Engineer: What surface does this 89-residue minibinder cover on its target, the sulfurtransferase complex subunit TusB from Oceanospirillaceae?

Target: MIVHTLFSDSPDTLSQVVAALLPGDVVLLAGDGCYQNARAKQVTPDADLFMLIEDARVRGVNDATARLISDTEWVTLTAESQQVMSWF

Starting binder: SKLLKVILDVAKALKEGSADLLDKAVDGLEEVVEEYEKNPGGIDNVISVAQTLDYVIAKPAAKDPKYRNAAERVEKLLKRLLETRSKLN

Co-folded model of the target and the binder:
């Protein structure tokens, strides 16, 4: 399982994540990536989609379709993964 | 692996709110960085993990000065990894 961490609000970067996504991989929305919450759910309907609670709150993203997790839960998810890919 | 231990140590330090434990976890990260500077095969995963740790540590460091040393060290260690990768290309 690879954790794909999306930091960008760019639709092109999200498209790159989708192209690299393998079965069982997860997508995590961090920072400005939180603005892509709705788009990410539409283009990765079968993938587990996570979003950082604090990052969403400070950006006013209140319509979370992604699962909200803490920064500490993100570190734990990273430890459980085989690999991490960061997308900016 | 050493990298897995670093990740778990950072998680523990943040859960306990301990700057001392966090600095010790960053000591472990520095050892990992030194190894990859000598033999950089597979460095992309370590860079991605370091980017995660840098991001996660920067938030409490912005709120509490006790974490600032660890945050600055991780930022520098990430830069060392990125420099090492740039030499391969």
């Amino acid at each position: 399982m690879i954790v794909h961490t999306l930091f960008s609000d760019s639709p092109d970067t999200l498209s790159q994540v989708v192209a690299a996504l393998l079965p069982g991989d997860v997508v995590l929305l961090a920072g400005d990536g939180c603005y892509q919450n709705a788009r990410a759910k539409q283009v990765t309907p079968d993938a587990d989609l996570f979003m950082l609670i604090e990052d969403a709150r400070v950006r006013g993203v209140n319509d979370a379709t992604a699962r909200l997790i803490s920064d500490t839960e993100w570190v734990t998810l990273t430890a459980e993964s085989q690999q991490v890919m960061s997308w900016f | 692996s050493k990298l897995l231990k670093v990740i778990l140590d950072v998680a523990k330090a943040l859960k306990e709110g301990s700057a001392d434990l966090l600095d010790k976890a960053v000591d472990g990260l520095e050892e990992v960085v030194e190894e990859y500077e000598k033999n950089p095969g597979g460095i992309d995963n370590v860079i991605s993990v370091a980017q995660t740790l840098d991001y996660v540590i920067a938030k409490p460091a912005a709120k509490d000065p006790k974490y600032r040393n660890a945050a600055e060290r991780v930022e520098k260690l990430l830069k060392r990894l990125l420099e090492t990768r740039s030499k391969l290309n």

Analyst: It covers a largely nonpolar helical patch around the target's Trp74, Val75 and Ala79, a strand carrying Val84, and the acidic Glu54, Asp55 and Asp71. The binder's first and third helices make the contacts. Every structure and every gain, loss or tie here is computed, not measured.

Engineer: Assume the binder takes Leu8Lys, Val56Ala and Lys63Met. On the target, Leu8 touches Ala79, Val56 meets Asp71, Trp74 and Val75, and Lys63 pairs with Glu54. Is binding predicted to drop?

Analyst: Yes, it's predicted to drop, and no reliable pose emerges. Lost nonpolar contact or the lost salt bridge could be responsible.

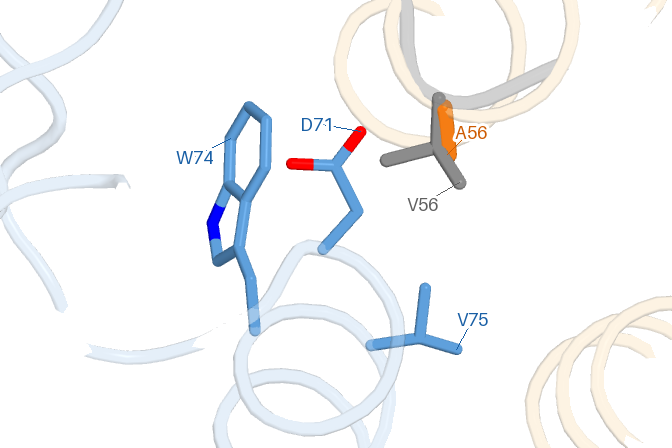
Val56Ala is overlaid on the earlier pose, with the old side chain gray, the new orange, and target Asp71, Trp74 and Val75 blue. Dashes in these pictures mark polar contacts in a single prediction; the text follows the consensus of the predictions, so the two can differ.

Engineer: Do Ile7Met, Lys15Arg and Tyr55Trp leave binding unchanged? Ile7 touches target Val75 and Ala79, while Lys15 has no steady partner. Tyr55 lies against target Phe7, Asp55 and Trp74, hydrogen-bonding to Asp55 and the Gly31 backbone.

Analyst: No, predicted binding goes down, and the placement is uncertain. Losing tyrosine's hydroxyl may contribute.

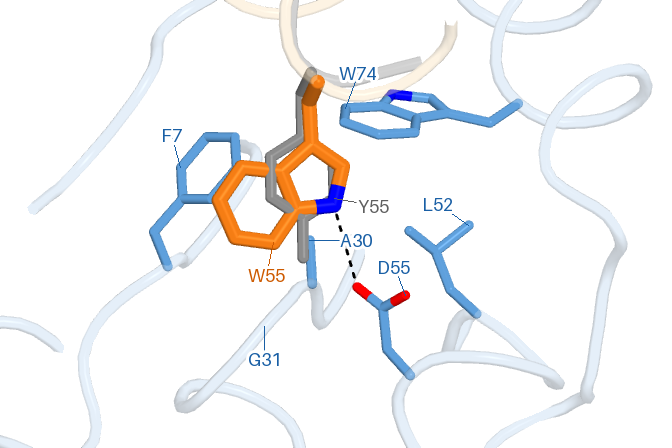
Tyr55Trp appears with target Phe7, Gly31, Asp55 and Trp74.

Engineer: What would you anticipate from Gln51Arg, Tyr55Gln and Lys59Asn? Gln51 hydrogen-bonds to target Ser86 and touches Phe88, and Lys59 forms salt bridges with target Glu54, Asp55 and Asp71.

Analyst: A steep predicted decline, without a dependable pose. Removing both an aromatic ring and a complementary charge is probably costly.

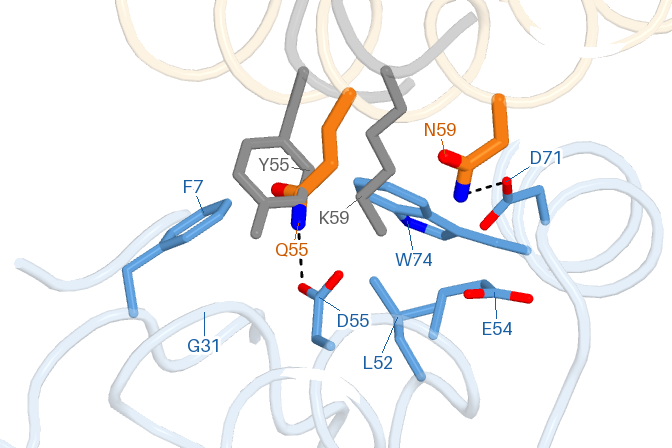
Tyr55Gln and Lys59Asn appear with target Phe7, Glu54, Asp55, Asp71 and Trp74.

Engineer: Is replacing that same ring and charge through Tyr55Ile and Lys59Glu an improvement?

Analyst: No, it's a large predicted step backward, so the start remains the working design. The pose is unresolved. The target's acids plausibly repel glutamate, though neither change is isolated.

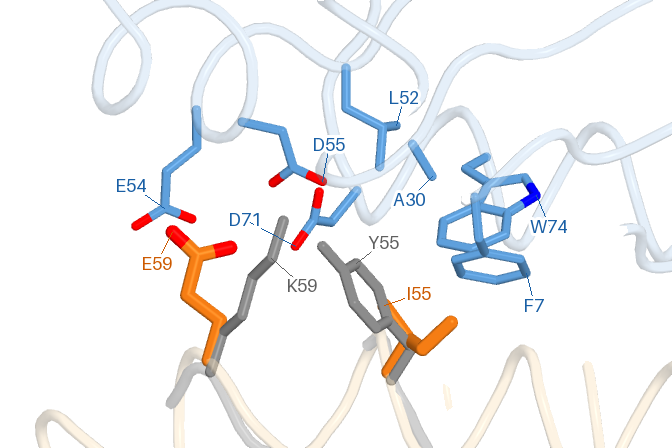
Tyr55Ile and Lys59Glu are overlaid on the earlier pose beside target Phe7, Glu54, Asp55, Asp71 and Trp74.

Engineer: Assume Ile7Leu is introduced in the first helix, against target Val75 and Ala79. Is binding predicted to drop?

Analyst: No, it's predicted to rise, and this becomes the working design. Leucine keeps both contacts and adds target Thr78, perhaps because it branches farther from the backbone.

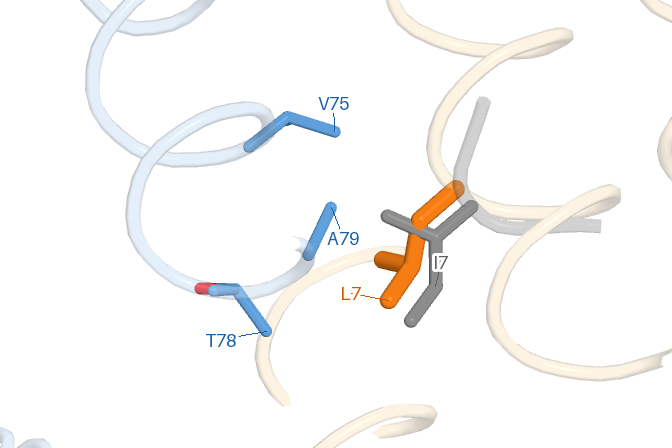
Ile7Leu appears with target Val75, Thr78 and Ala79.

Engineer: Ala11 touches target Val75. Does Ala11Val leave binding unchanged?

Analyst: No, computed binding goes up, and the change is kept. Valine still meets Val75, while binder Leu14, Val49 and Leu53 now reach target Thr72, Thr78 and Val75, respectively. A little extra bulk may seat both helices better.

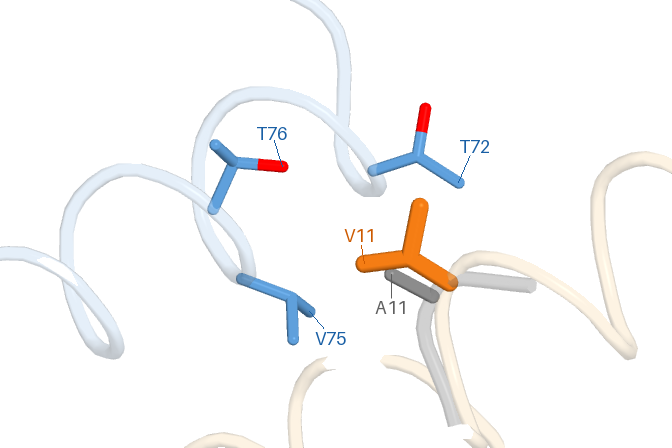
Ala11Val appears with target Thr72, Val75 and Thr76.

Engineer: What would you anticipate from Leu7Ile, restoring the original residue where leucine meets target Val75, Thr78 and Ala79?

Analyst: A sharp predicted decline, with no trustworthy pose. Isoleucine's branching may fit poorly alongside the binder's new Val11.

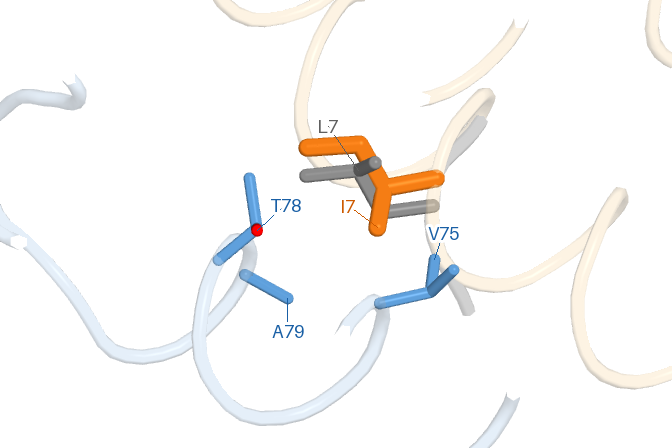
Leu7Ile appears with target Val75, Thr78 and Ala79.

Engineer: Lys15 only grazes target Thr72. Is Lys15Trp an improvement over the working design?

Analyst: No, it's a predicted step backward. Tryptophan finds no lasting partner, and binder Val49 and Leu53 lose their target contacts, suggesting that its bulk disturbs the seating.

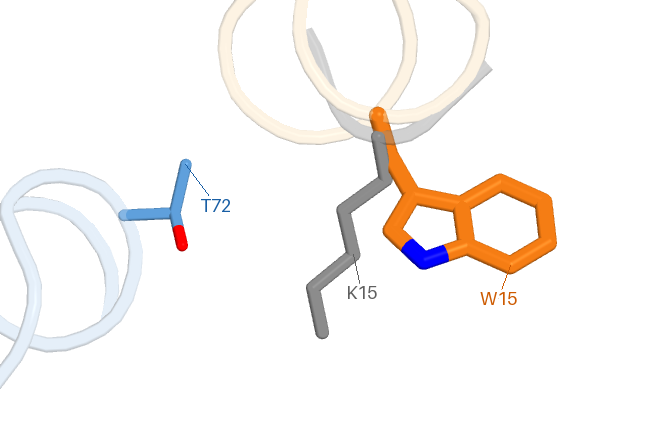
Lys15Trp appears with target Thr72.

Engineer: Assume Val56Thr is introduced in the third helix, against target Asp71, Trp74 and Val75. Is binding predicted to drop?

Analyst: Yes, it's predicted to drop steeply. Threonine keeps those neighbors, but binder Val49 and Leu53 disengage. It resembles valine in shape, so burying a hydroxyl is the likely cost.

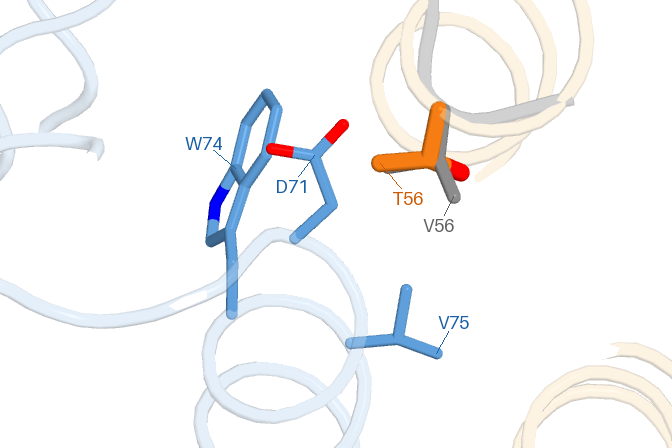
Val56Thr appears with target Asp71, Trp74 and Val75.

Engineer: Leu4, in the first helix, rests on target Ala79. Does Leu4Ile leave binding unchanged?

Analyst: No, modelled binding goes up, and the change carries forward. Isoleucine only brushes Ala79, and binder Leu53 loses target Val75, so the contacts don't explain the gain.

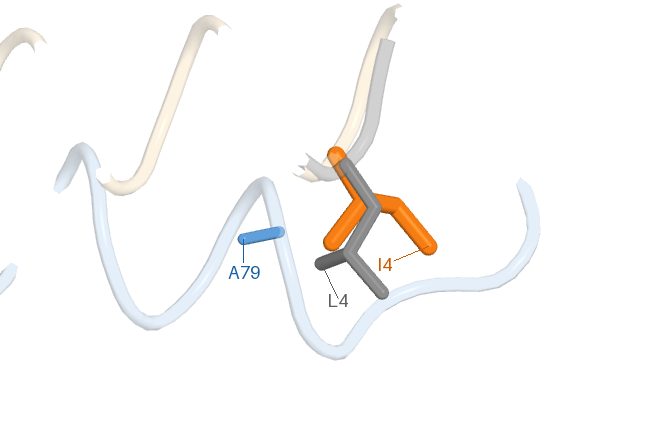
Leu4Ile appears with target Ala79.

Engineer: What would you anticipate from Lys15Glu, reversing the charge that skims target Thr72?

Analyst: Essentially no predicted change, so lysine stays. Glutamate skims Thr72 too, suggesting that charge matters little here.

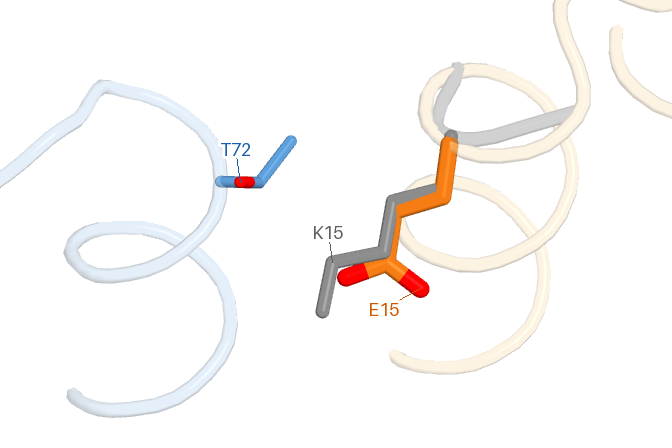
Lys15Glu appears with target Thr72.

Engineer: Is Ala50Val with Pro60Met an improvement? Both sit in the third helix without steady target contact.

Analyst: Yes, a predicted improvement, and both are kept. Neither engages the target, but binder Lys15 replaces Leu14 against target Thr72, and binder Leu53 regains target Val75. Removing proline may regularize the helix, though either change could be responsible.

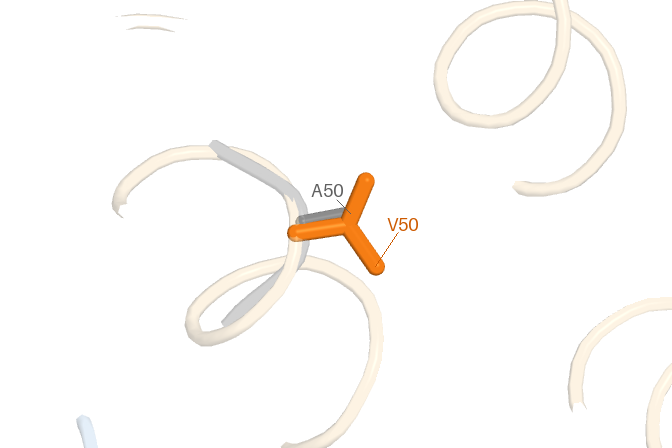
Ala50Val appears with no target residue near enough to draw.

Engineer: Val11 now touches target Val75 and Thr76. Assume Val11Leu is introduced. Is binding predicted to drop?

Analyst: Yes, it's predicted to drop. Leucine adds target Thr72, but binder Leu7 and Leu53 lose target Val75. The longer side chain may prop its neighbors away.

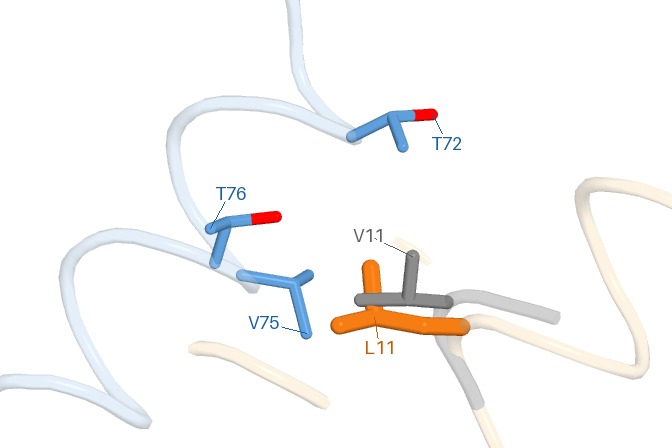
Val11Leu appears with target Thr72, Val75 and Thr76.

Engineer: Does Val56Phe, where valine meets target Asp71, Trp74 and Val75, leave binding unchanged?

Analyst: No, predicted binding falls sharply. Phenylalanine loses Trp74, binder Leu53 loses Val75, and target Ser86 trades its hydrogen bond with binder Gln51 for one with the binder's Ser48 backbone. The ring is probably too large.

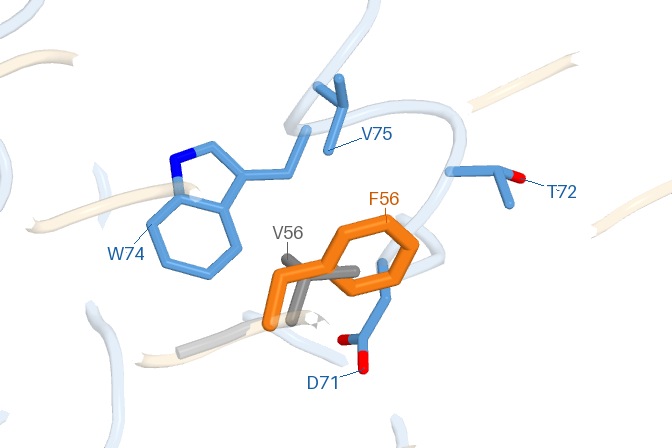
Val56Phe appears with target Asp71, Thr72, Trp74 and Val75.

Engineer: What would you anticipate from Val49Ile, Gln51His and Asp54His in the third helix? Val49 touches target Thr78 and Val84, Gln51 meets target Ser86 and Phe88, and Asp54 has no steady partner.

Analyst: A predicted improvement, and all three join the working design. Ile49 keeps valine's partners, while His51 gives up the Ser86 hydrogen bond and lies against target Phe7 and Phe88. Aromatic contact, fuller packing or less negative charge could each help.

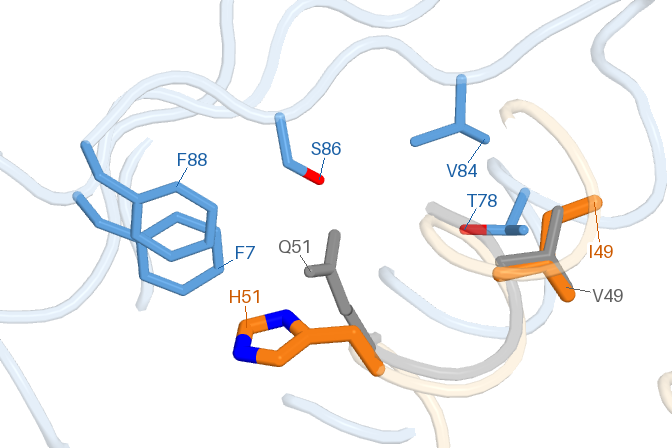
Gln51His and Val49Ile appear with target Phe7, Thr78, Val84, Ser86 and Phe88.

Engineer: Is Val11Gln, where valine rests on target Val75, an improvement?

Analyst: No, it's a predicted step backward. Glutamine hydrogen-bonds to target Thr76, but it and binder Leu7 both lose Val75. The bond apparently cannot repay the lost packing.

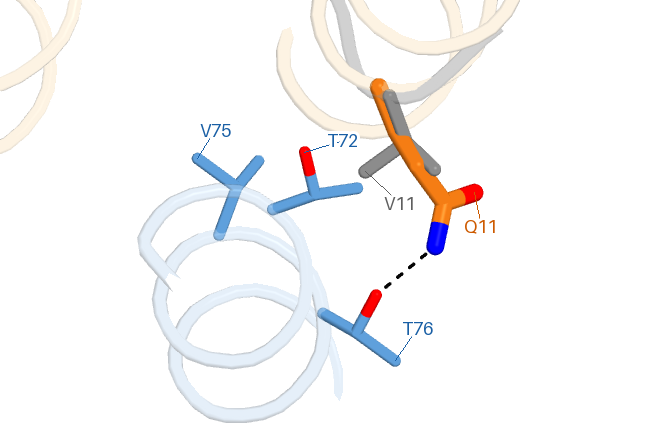
Val11Gln appears with target Thr72, Val75 and Thr76.

Engineer: Assume Leu7Ile enters this working design, where leucine still touches target Val75, Thr78 and Ala79. Is binding predicted to drop?

Analyst: Yes, it's predicted to drop, so leucine stays. Isoleucine misses Thr78, although binder Leu8 picks up target Ala79. Leucine's reach again seems to matter.

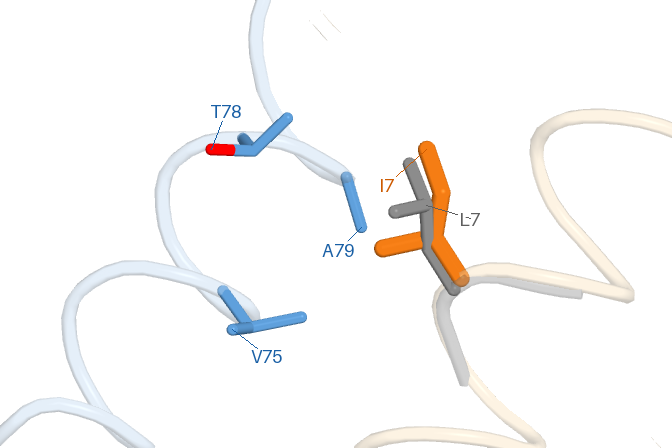
Leu7Ile appears with target Val75, Thr78 and Ala79.

Engineer: Which design is best overall?

Analyst: The one carrying Leu4Ile, Ile7Leu, Ala11Val, Val49Ile, Ala50Val, Gln51His, Asp54His and Pro60Met, which is predicted to bind far better than the start.

Its sequence: SKLIKVLLDVVKALKEGSADLLDKAVDGLEEVVEEYEKNPGGIDNVISIVHTLHYVIAKMAAKDPKYRNAAERVEKLLKRLLETRSKLN

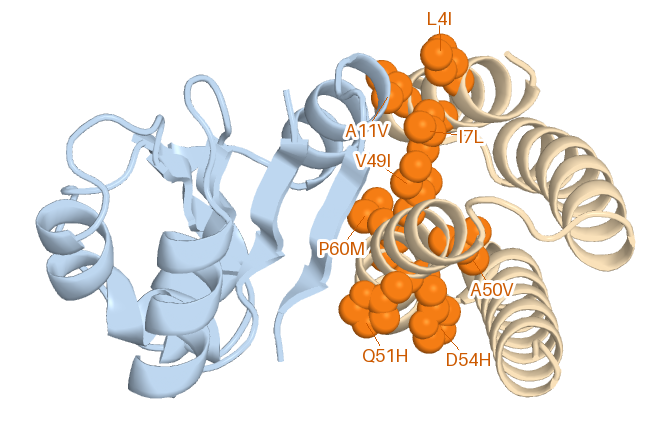
The final complex shows the target pale blue, the binder pale orange, and side chains differing from the start as orange spheres.

Engineer: What does this target want from a binder?

Analyst: The predictions favor closely fitted nonpolar side chains around target Trp74, Val75 and Thr78: leucine at binder position 7 and valine at 11 and 56, supported by Ile49, Thr52 and Leu53. Binder Asn45 and Ser48 hydrogen-bond to the target's Val84 backbone, and binder His51 meets target Phe7 and Phe88.

They also favor keeping binder Tyr55 for its ring and hydrogen bonds, and Lys59 and Lys63 opposite the target's acids, though that evidence comes from combined changes. In the binder, they argue against isoleucine at 7, longer side chains at 11, tryptophan at 15, and a hydroxyl or large ring at 56.